Our target was the chemotaxis protein CheD, from Pseudomonadota.

Target sequence: MTATQWTPRPEKMVMPGEVWFGQGAQRVGTLLGSCVAITLWHPKAKAGGLCHYMLPERGPAARGLERRVLDGRYGDEALALLLAAARRAGCMPTECEVKLFGGGRMFASTAGGGETLQVHLRNVEQAHRLVRHHGLRVVAQHLGGQGYRQLRLDLSSGDVWVRFSPCEGFDEGVATTGVQA

Starting minibinder: MTKEEIKKMVFEFYEKVGGKDPEMEKMFEEAVDEMTEEEQEELAKMLKAMKKVENDPKLFAAMWQSLMQFLLQ

Structure prediction before any mutation:
């Protein structure tokens, strides 16, 4: 009966643009508005982590300017960093479970805007493209909608607890729904 | 809102979510300076909406993610 109390506080919070991968009996959390998190968990090693990216990829102006220093703010680079960290820990990406979260709409004005104004949708589309590109096994997801998410990944089980807070009714209070993914 | 008023509020909000990076502040300043009038009006709407929920830290931080994306892309 784990659902009667919201999960224990995570020992590590992954901030926007950060990538983290670790081992041990611990919980890793993040907060997602329009950003997306990709979680990775290796069942045998009890190791895992996540990346928290803000934009699907670098813009054209930034693309050719750097020698290959990867930046976790961009989806393609964030996932590359996460997969590299897993490999260094002896965890082959194809042996891991992958889950996708986030991409919520936080402003009404972004609902009908052009591609630039709908970054939350572009982030979700990029997550699907990236996991397909890398041949990853996606076992669960909780994406889109209007609102934000709080996540907690439990490394001992690979479970991800999600609390989705809808934007509707901000002035009347935010409905909170906790689900295990 | 003028560009100067917008910059001031963007810096206040950045600090409120824990931001301290001078390079990011420079990027925010440049982004605001280069905005069209239409982009400036949209950003102003975002800032005003965030001000109304300033006392809800998690919602504020989540909305900041979208505003920062608007500034940086």
């Amino acid at each position: 009966m784990t659902a009667t109390q919201w999960t224990p506080r995570p020992e590590k919070m992954v901030m926007p643009g950060e990538v983290w991968f670790g081992q041990g009996a611990q919980r890793v959390g993040t907060l997602l508005g329009s950003c997306v998190a990709i979680t990775l968990w290796h069942p045998k090693a009890k190791a895992g982590g996540l990346c928290h990216y803000m934009l699907p990829e670098r813009g054209p102006a930034a693309r050719g300017l750097e020698r290959r220093v990867l930046d976790g703010r961009y989806g393609d680079e964030a996932l590359a960093l996460l997969l590299a960290a897993a490999r260094r820990a002896g965890c082959m990406p194809t042996e891991c479970e992958v889950k996708l979260f986030g991409g919520g709409r936080m402003f009404a004005s972004t609902a009908g805007g052009g591609e630039t104004l709908q970054v939350h949708l572009r982030n979700v589309e990029q997550a699907h493209r990236l996991v397909r590109h890398h041949g990853l096994r996606v076992v669960a997801q909780h994406l889109g909608g209007q609102g934000y998410r709080q996540l907690r990944l439990d490394l001992s089980s690979g479970d991800v607890w999600v609390r989705f807070s809808p934007c509707e009714g901000f002035d009347e209070g935010v409905a909170t729904t906790g689900v295990q993914a | 809102m003028t560009k100067e008023e917008i910059k001031k509020m963007v810096f206040e909000f950045y600090e409120k979510v824990g931001g301290k990076d001078p390079e990011m502040e420079k990027m925010f300043e440049e982004a605001v300076d280069e905005m069209t009038e239409e982009e400036q009006e949209e950003l102003a709407k975002m800032l005003k909406a965030m001000k109304k929920v300033e006392n809800d830290p998690k919602l504020f931080a989540a909305m900041w993610q979208s505003l920062m994306q608007f500034l940086l892309q």

Every structure and binding effect here came from prediction, not from a laboratory test.

## Design 1

We began on the binder's fourth helix, with tryptophan in place of Met63, leucine in place of Gln65 and tyrosine in place of Gln69. The methionine had rested on target Met106 and Phe107, while the glutamines hydrogen-bonded to the target's Leu31–Ser34 stretch.

Predicted affinity fell sharply. No reliable pose emerged, perhaps because bulk had replaced hydrogen bonds.

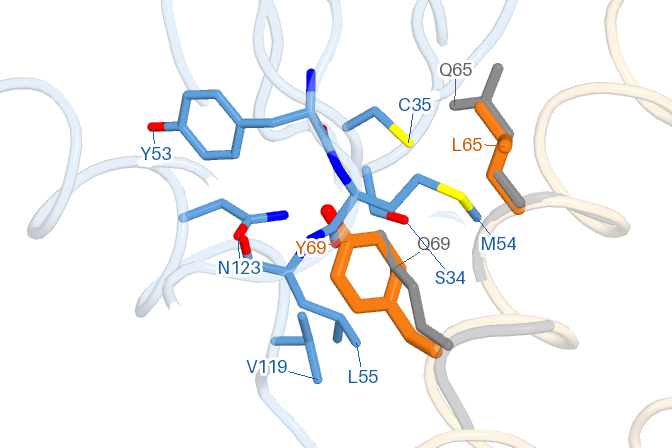
Tyr69 and Leu65, overlaid on the earlier pose near target Ser34 and Met54, with old side chains gray, new ones orange and target residues blue. Dashes in these pictures mark polar contacts in a single prediction; the discussion ignores those that don't recur across predictions.

## Design 2

Next came valine in place of Leu59, asparagine in place of Ala62, tyrosine in place of Met68 and arginine in place of Gln69. The first pair had touched target Tyr148, the second target Met54.

The complex was likely far looser than with the baseline, still our starting sequence. Its arrangement was too uncertain to show why.

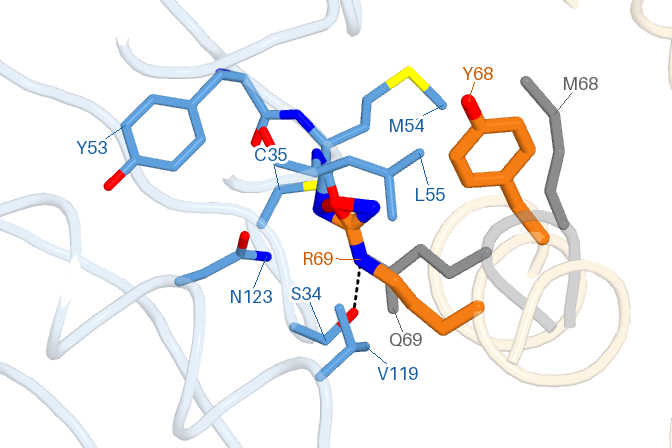
Arg69 and Tyr68 near target Ser34, Met54 and Leu55.

## Design 3

This design had phenylalanine in place of Ala49, valine in place of Leu59 and tyrosine in place of Met63. Ala49 and Met63 had met target Phe107, and Leu59 target Tyr148.

For predicted binding, this was detrimental. Tyr63 hydrogen-bonded to the target's Met106 backbone, but Phe49 only grazed Phe107, and binder Gln73 lost its bond to target Arg122. The losses may have outweighed the gain.

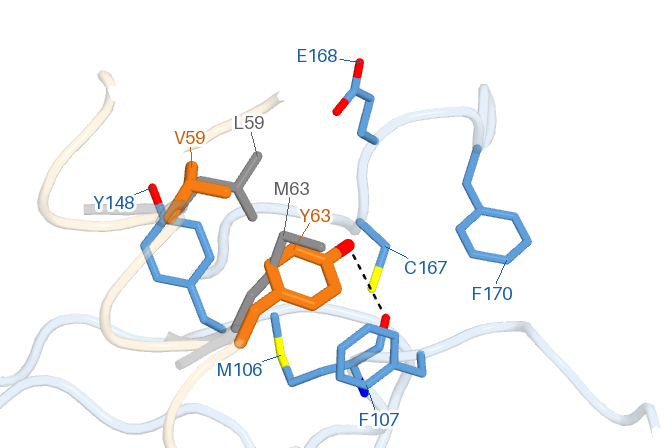
Tyr63 and Val59 near target Met106, Phe107 and Tyr148.

## Design 4

Here we had alanine in place of Leu59, phenylalanine in place of Ala61 and tryptophan in place of Leu67. Leu59 had leaned on target Tyr148; the others merely brushed target Leu31 and Phe107, respectively.

Computed affinity fell. The new rings reached target Met15, Pro16 and Phe107, but binder Glu42 let go of target Ser109, and binder Met68 of target Met54, possibly cancelling the added packing.

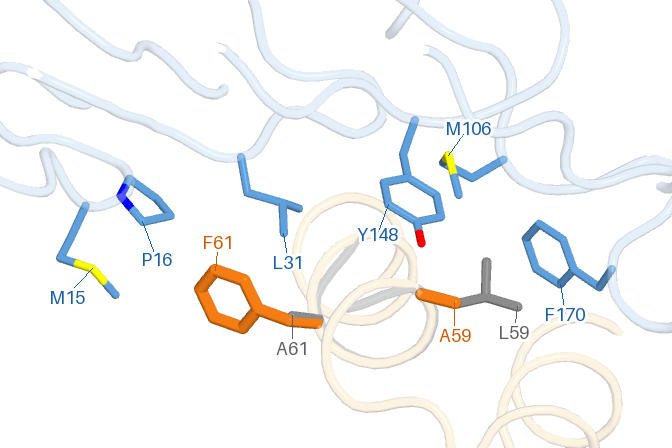
Ala59 and Phe61 near target Met15, Pro16 and Tyr148.

## Design 5

Now take glutamate in place of both Met24 and Met27, glutamine in place of Leu59 and alanine in place of Gln69. The methionines, on helix two, had made little target contact. Leu59 had touched target Tyr148, and Gln69 had hydrogen-bonded to target Ser34 and Met54.

The complex was likely tighter, and this became the baseline. Both glutamates formed salt bridges with target Arg73, Gln59 added target Cys167, and Ala69 still fitted against target Leu55 and Val119. Charge pairing and reduced crowding were plausible reasons, though we could not separate them.

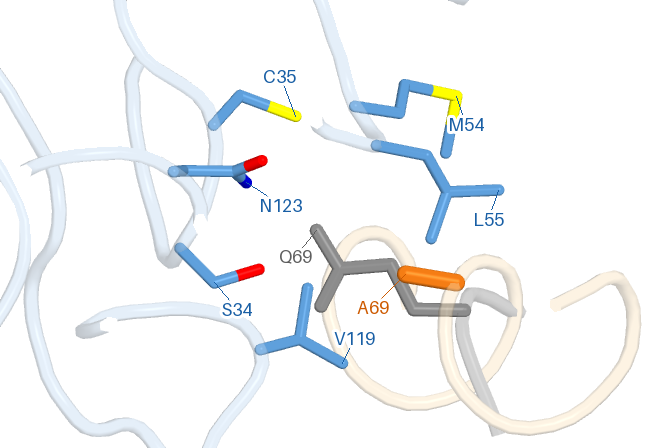
Ala69 near target Leu55 and Val119.

## Design 6

Then came valine in place of Phe11, asparagine in place of Asp56 and threonine in place of Ser66. Only the serine had been closely engaged, hydrogen-bonding to target Ser34 beside Met106 and Phe107.

As far as modelled binding went, this was neutral, so the baseline stayed. Thr66 kept that bond and Asn56 bonded to target Glu168, but binder contacts with target Thr116 and Leu117 were lost, perhaps an even trade.

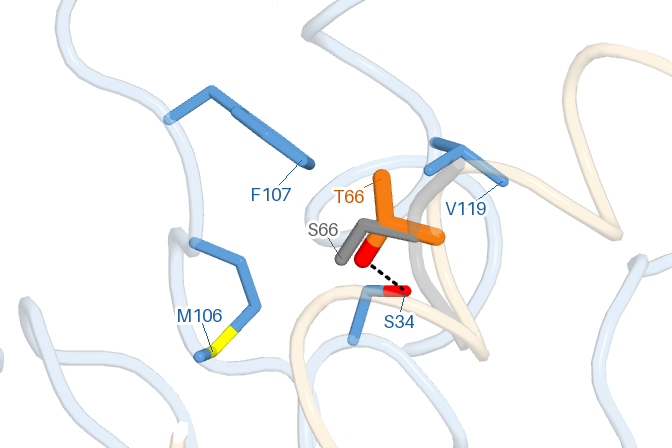
Thr66 near target Ser34 and Phe107.

## Design 7

At the binder's tail, we had glutamate in place of Met68, aspartate in place of Phe70 and methionine in place of Gln73. These had touched target Met54, Leu117 and Thr116, respectively, with Gln73 also bonding to target Arg122.

Predicted affinity dropped steeply. The binder shifted, Asp70 hardly reached the target, and binder Glu27 lost its salt bridge. Acids probably suited this greasy surface poorly, and methionine could not replace glutamine's hydrogen bonds.

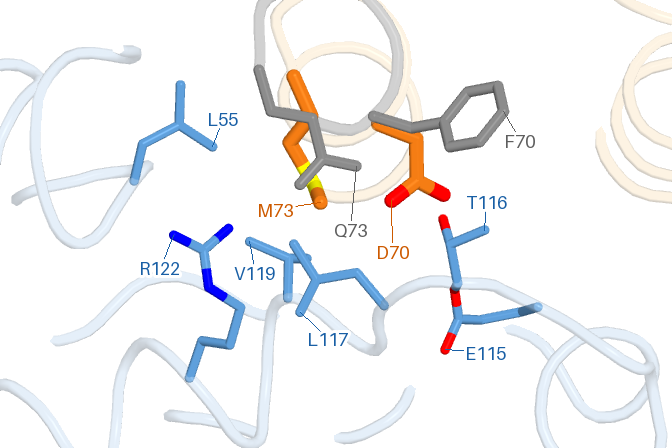
Met73 and Asp70 near target Leu55, Leu117 and Val119.

## Design 8

Consider tyrosine in place of each of Ala49, Lys58 and Leu67, with leucine in place of Ala69. Ala49 and, faintly, Leu67 had touched target Phe107; Lys58 had met target Tyr148 and Gln150, and Ala69 target Leu55 and Val119.

The complex was likely much looser, with no dependable pose. Crowding was one possible cause.

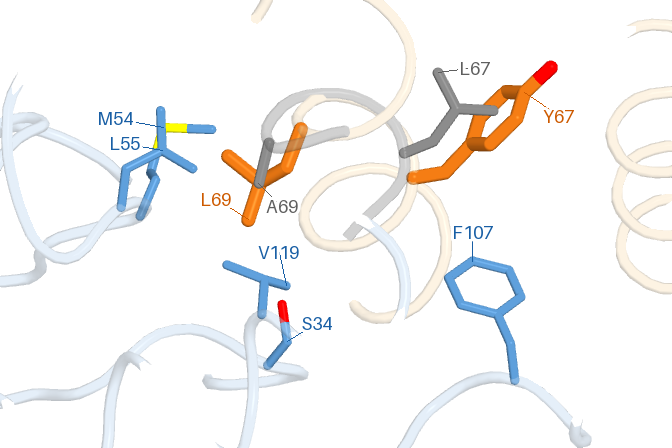
Leu69 and Tyr67 near target Leu55, Phe107 and Val119.

## Design 9

This time it was valine in place of both Met46 and Ala62, phenylalanine in place of Asp56 and tyrosine in place of Lys58. Met46 had touched target Phe107, and the rest lay by target Tyr148, Asp56 only marginally.

The edits were strongly detrimental to predicted binding. Tyr58 and Val62 reached target Leu31, but binder Glu27 lost its salt bridge and binder Ala49 left target Phe107. The branched Val62 may have propped the helix away.

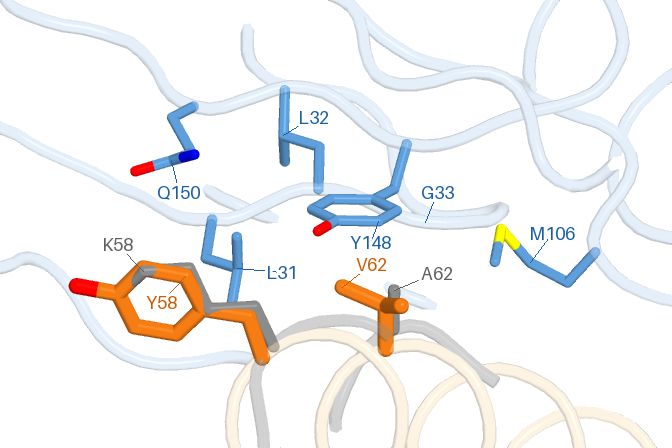
Val62 and Tyr58 near target Leu31, Gly33 and Tyr148.

## Design 10

Next we had phenylalanine in place of Lys58, glycine in place of Ala62 and threonine in place of Ser66. The lysine had lain on target Tyr148 and Gln150, the alanine on target Met106 and Tyr148, and the serine had bonded to target Ser34.

Predicted affinity rose, and these edits joined the baseline. Phe58 covered target Leu31, Tyr148 and Gln150, while Gly62 made only light contact. Thr66 added a backbone hydrogen bond to target Ser34, and binder Gln65 one to target Cys35. Glycine may have let the helix settle closer, though no edit was tested alone.

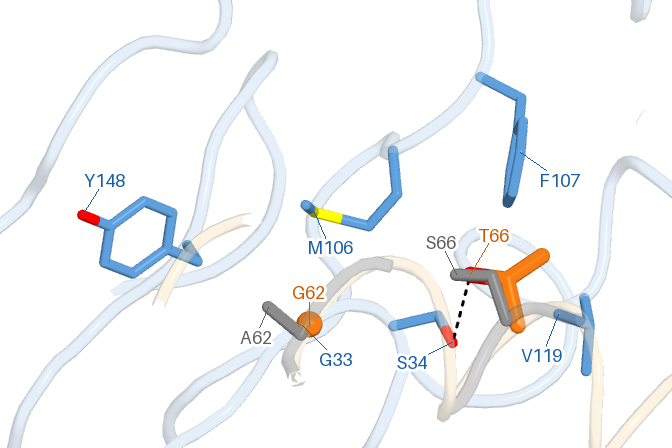
Thr66 and Gly62 near target Gly33, Ser34 and Met106.

## Design 11

Here came isoleucine in place of Glu25, asparagine in place of Asp56 and valine in place of Leu67. Glu25 had no lasting contact; the others skimmed target Tyr148 and Phe107, respectively.

The complex was likely no different from the baseline, which we kept. Asn56 again bonded to target Glu168, but these positions seemed too peripheral to matter much.

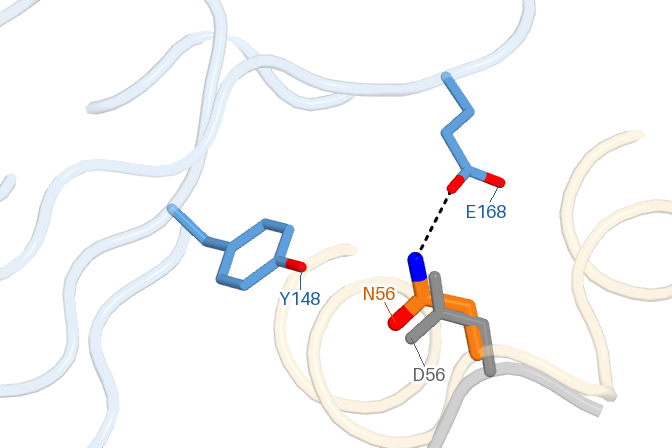
Asn56 near target Tyr148 and Glu168.

## Design 12

Now take alanine in place of Gln59, lysine in place of both Met63 and Ala69, and leucine in place of Gln73. In order, these had touched target Tyr148, Phe107, Val119 and Thr116.

For computed binding, this was severely detrimental. No trustworthy pose appeared; burying lysines against hydrophobic side chains was a plausible cost.

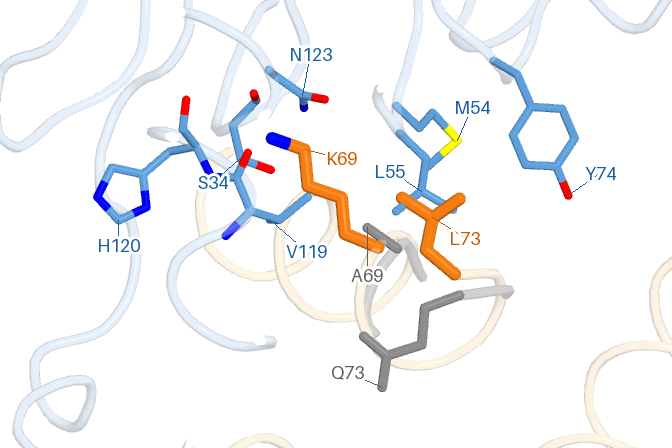
Lys69 and Leu73, overlaid on the earlier pose near target Leu55 and Val119.

## Design 13

This design carried arginine in place of Glu24, aspartate in place of Glu38 and tyrosine in place of Met68. Glu24 had paired with target Arg73, Glu38 had no steady partner, and Met68 had touched target Met54.

Predicted affinity stayed about level, and the baseline stood. Arg24 brought like charges together, but Tyr68 hydrogen-bonded to target Arg73 while keeping Met54. Either that compensated, or the Glu24 bridge mattered little.

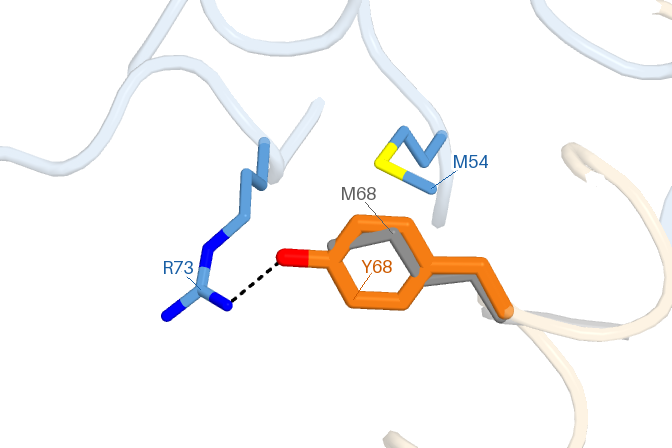
Tyr68 near target Met54 and Arg73.

## Design 14

Then came methionine in place of Gln59, valine in place of Ala61 and isoleucine in place of Ala69. Gln59 had met target Tyr148 and Cys167, Ala61 had grazed target Leu31, and Ala69 had sat against target Leu55 and Val119.

The complex was likely far looser. Ile69 added target Met54, but binder Glu27 lost its salt bridge and binder Gln65 its bond to target Cys35. Branched bulk at 69 may have unseated the helix.

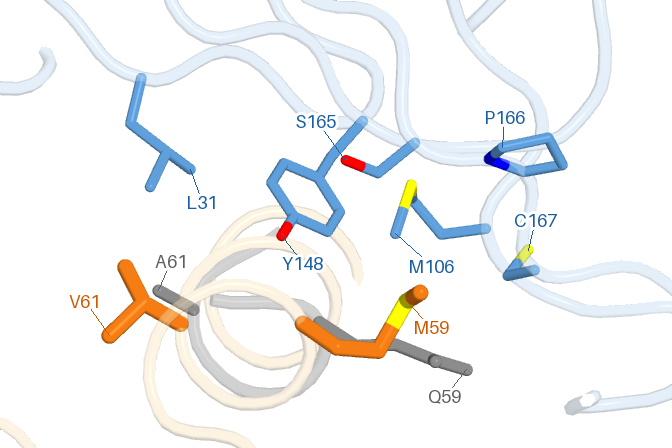
Met59 and Val61 near target Leu31, Tyr148 and Cys167.

## Design 15

Here we had histidine in place of Phe58, glutamine in place of Gly62, and serine in place of both Ala61 and Met68. Phe58 had covered target Leu31, Tyr148 and Gln150, positions 61 and 62 had brushed Leu31, and Met68 had touched target Met54.

The edits were heavily detrimental to predicted binding. Gln62 bonded to target Gly33, but His58 lost target Gln150, Ser68 scarcely reached Met54, and the salt bridges to target Arg73 vanished. Filling the space at 62 may have displaced the binder.

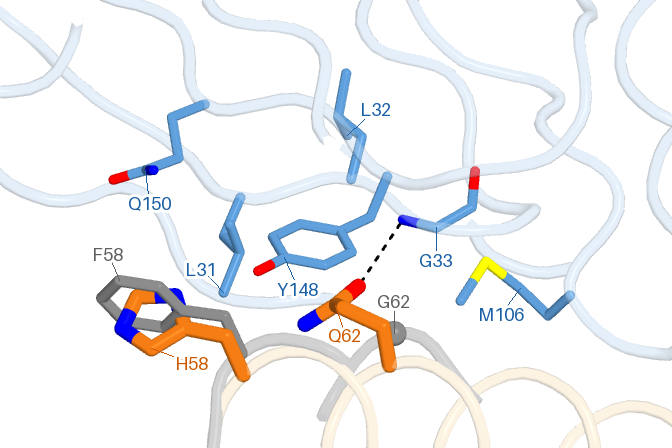
Gln62 and His58 near target Leu31, Gly33 and Tyr148.

## What CheD wanted

The best predicted binder was design 10, which also carried the edits of design 5.

Final sequence: MTKEEIKKMVFEFYEKVGGKDPEEEKEFEEAVDEMTEEEQEELAKMLKAMKKVENDPFQFAGMWQTLMAFLLQ

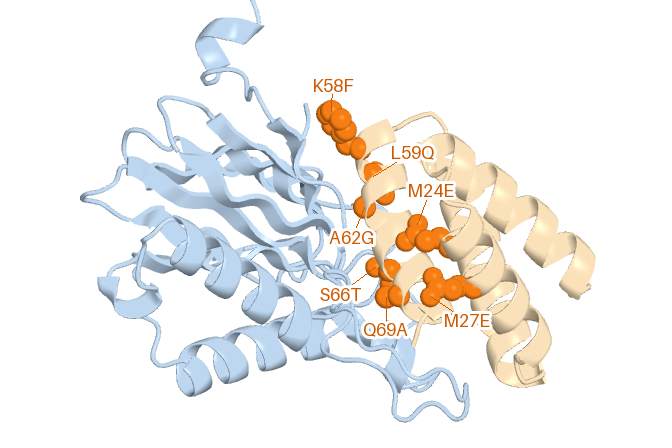
The whole final complex, with the target pale blue, the binder pale orange and side chains that differ from the start as orange spheres.

Since edits always came in groups, these lessons were inferences. The predictions favored a closely seated fourth helix, with phenylalanine at 58 over target Leu31 and Tyr148, glutamine at 59, and hydrogen bonds from binder Gln65 and Thr66 to the target's Leu31–Cys35 stretch.

They also favored binder methionines at 46, 50 and 63 around target Phe107, and hydrophobic or aromatic side chains at 68 and 70. Glutamates at 24 and 27 suited target Arg73, although Glu24 appeared replaceable.

Above all, they favored glycine at 62 and alanine at 69: every design that introduced something larger than alanine at either position fared far worse. The things to avoid were bulk there, charge against the hydrophobic patches, and new contacts gained at the expense of established ones.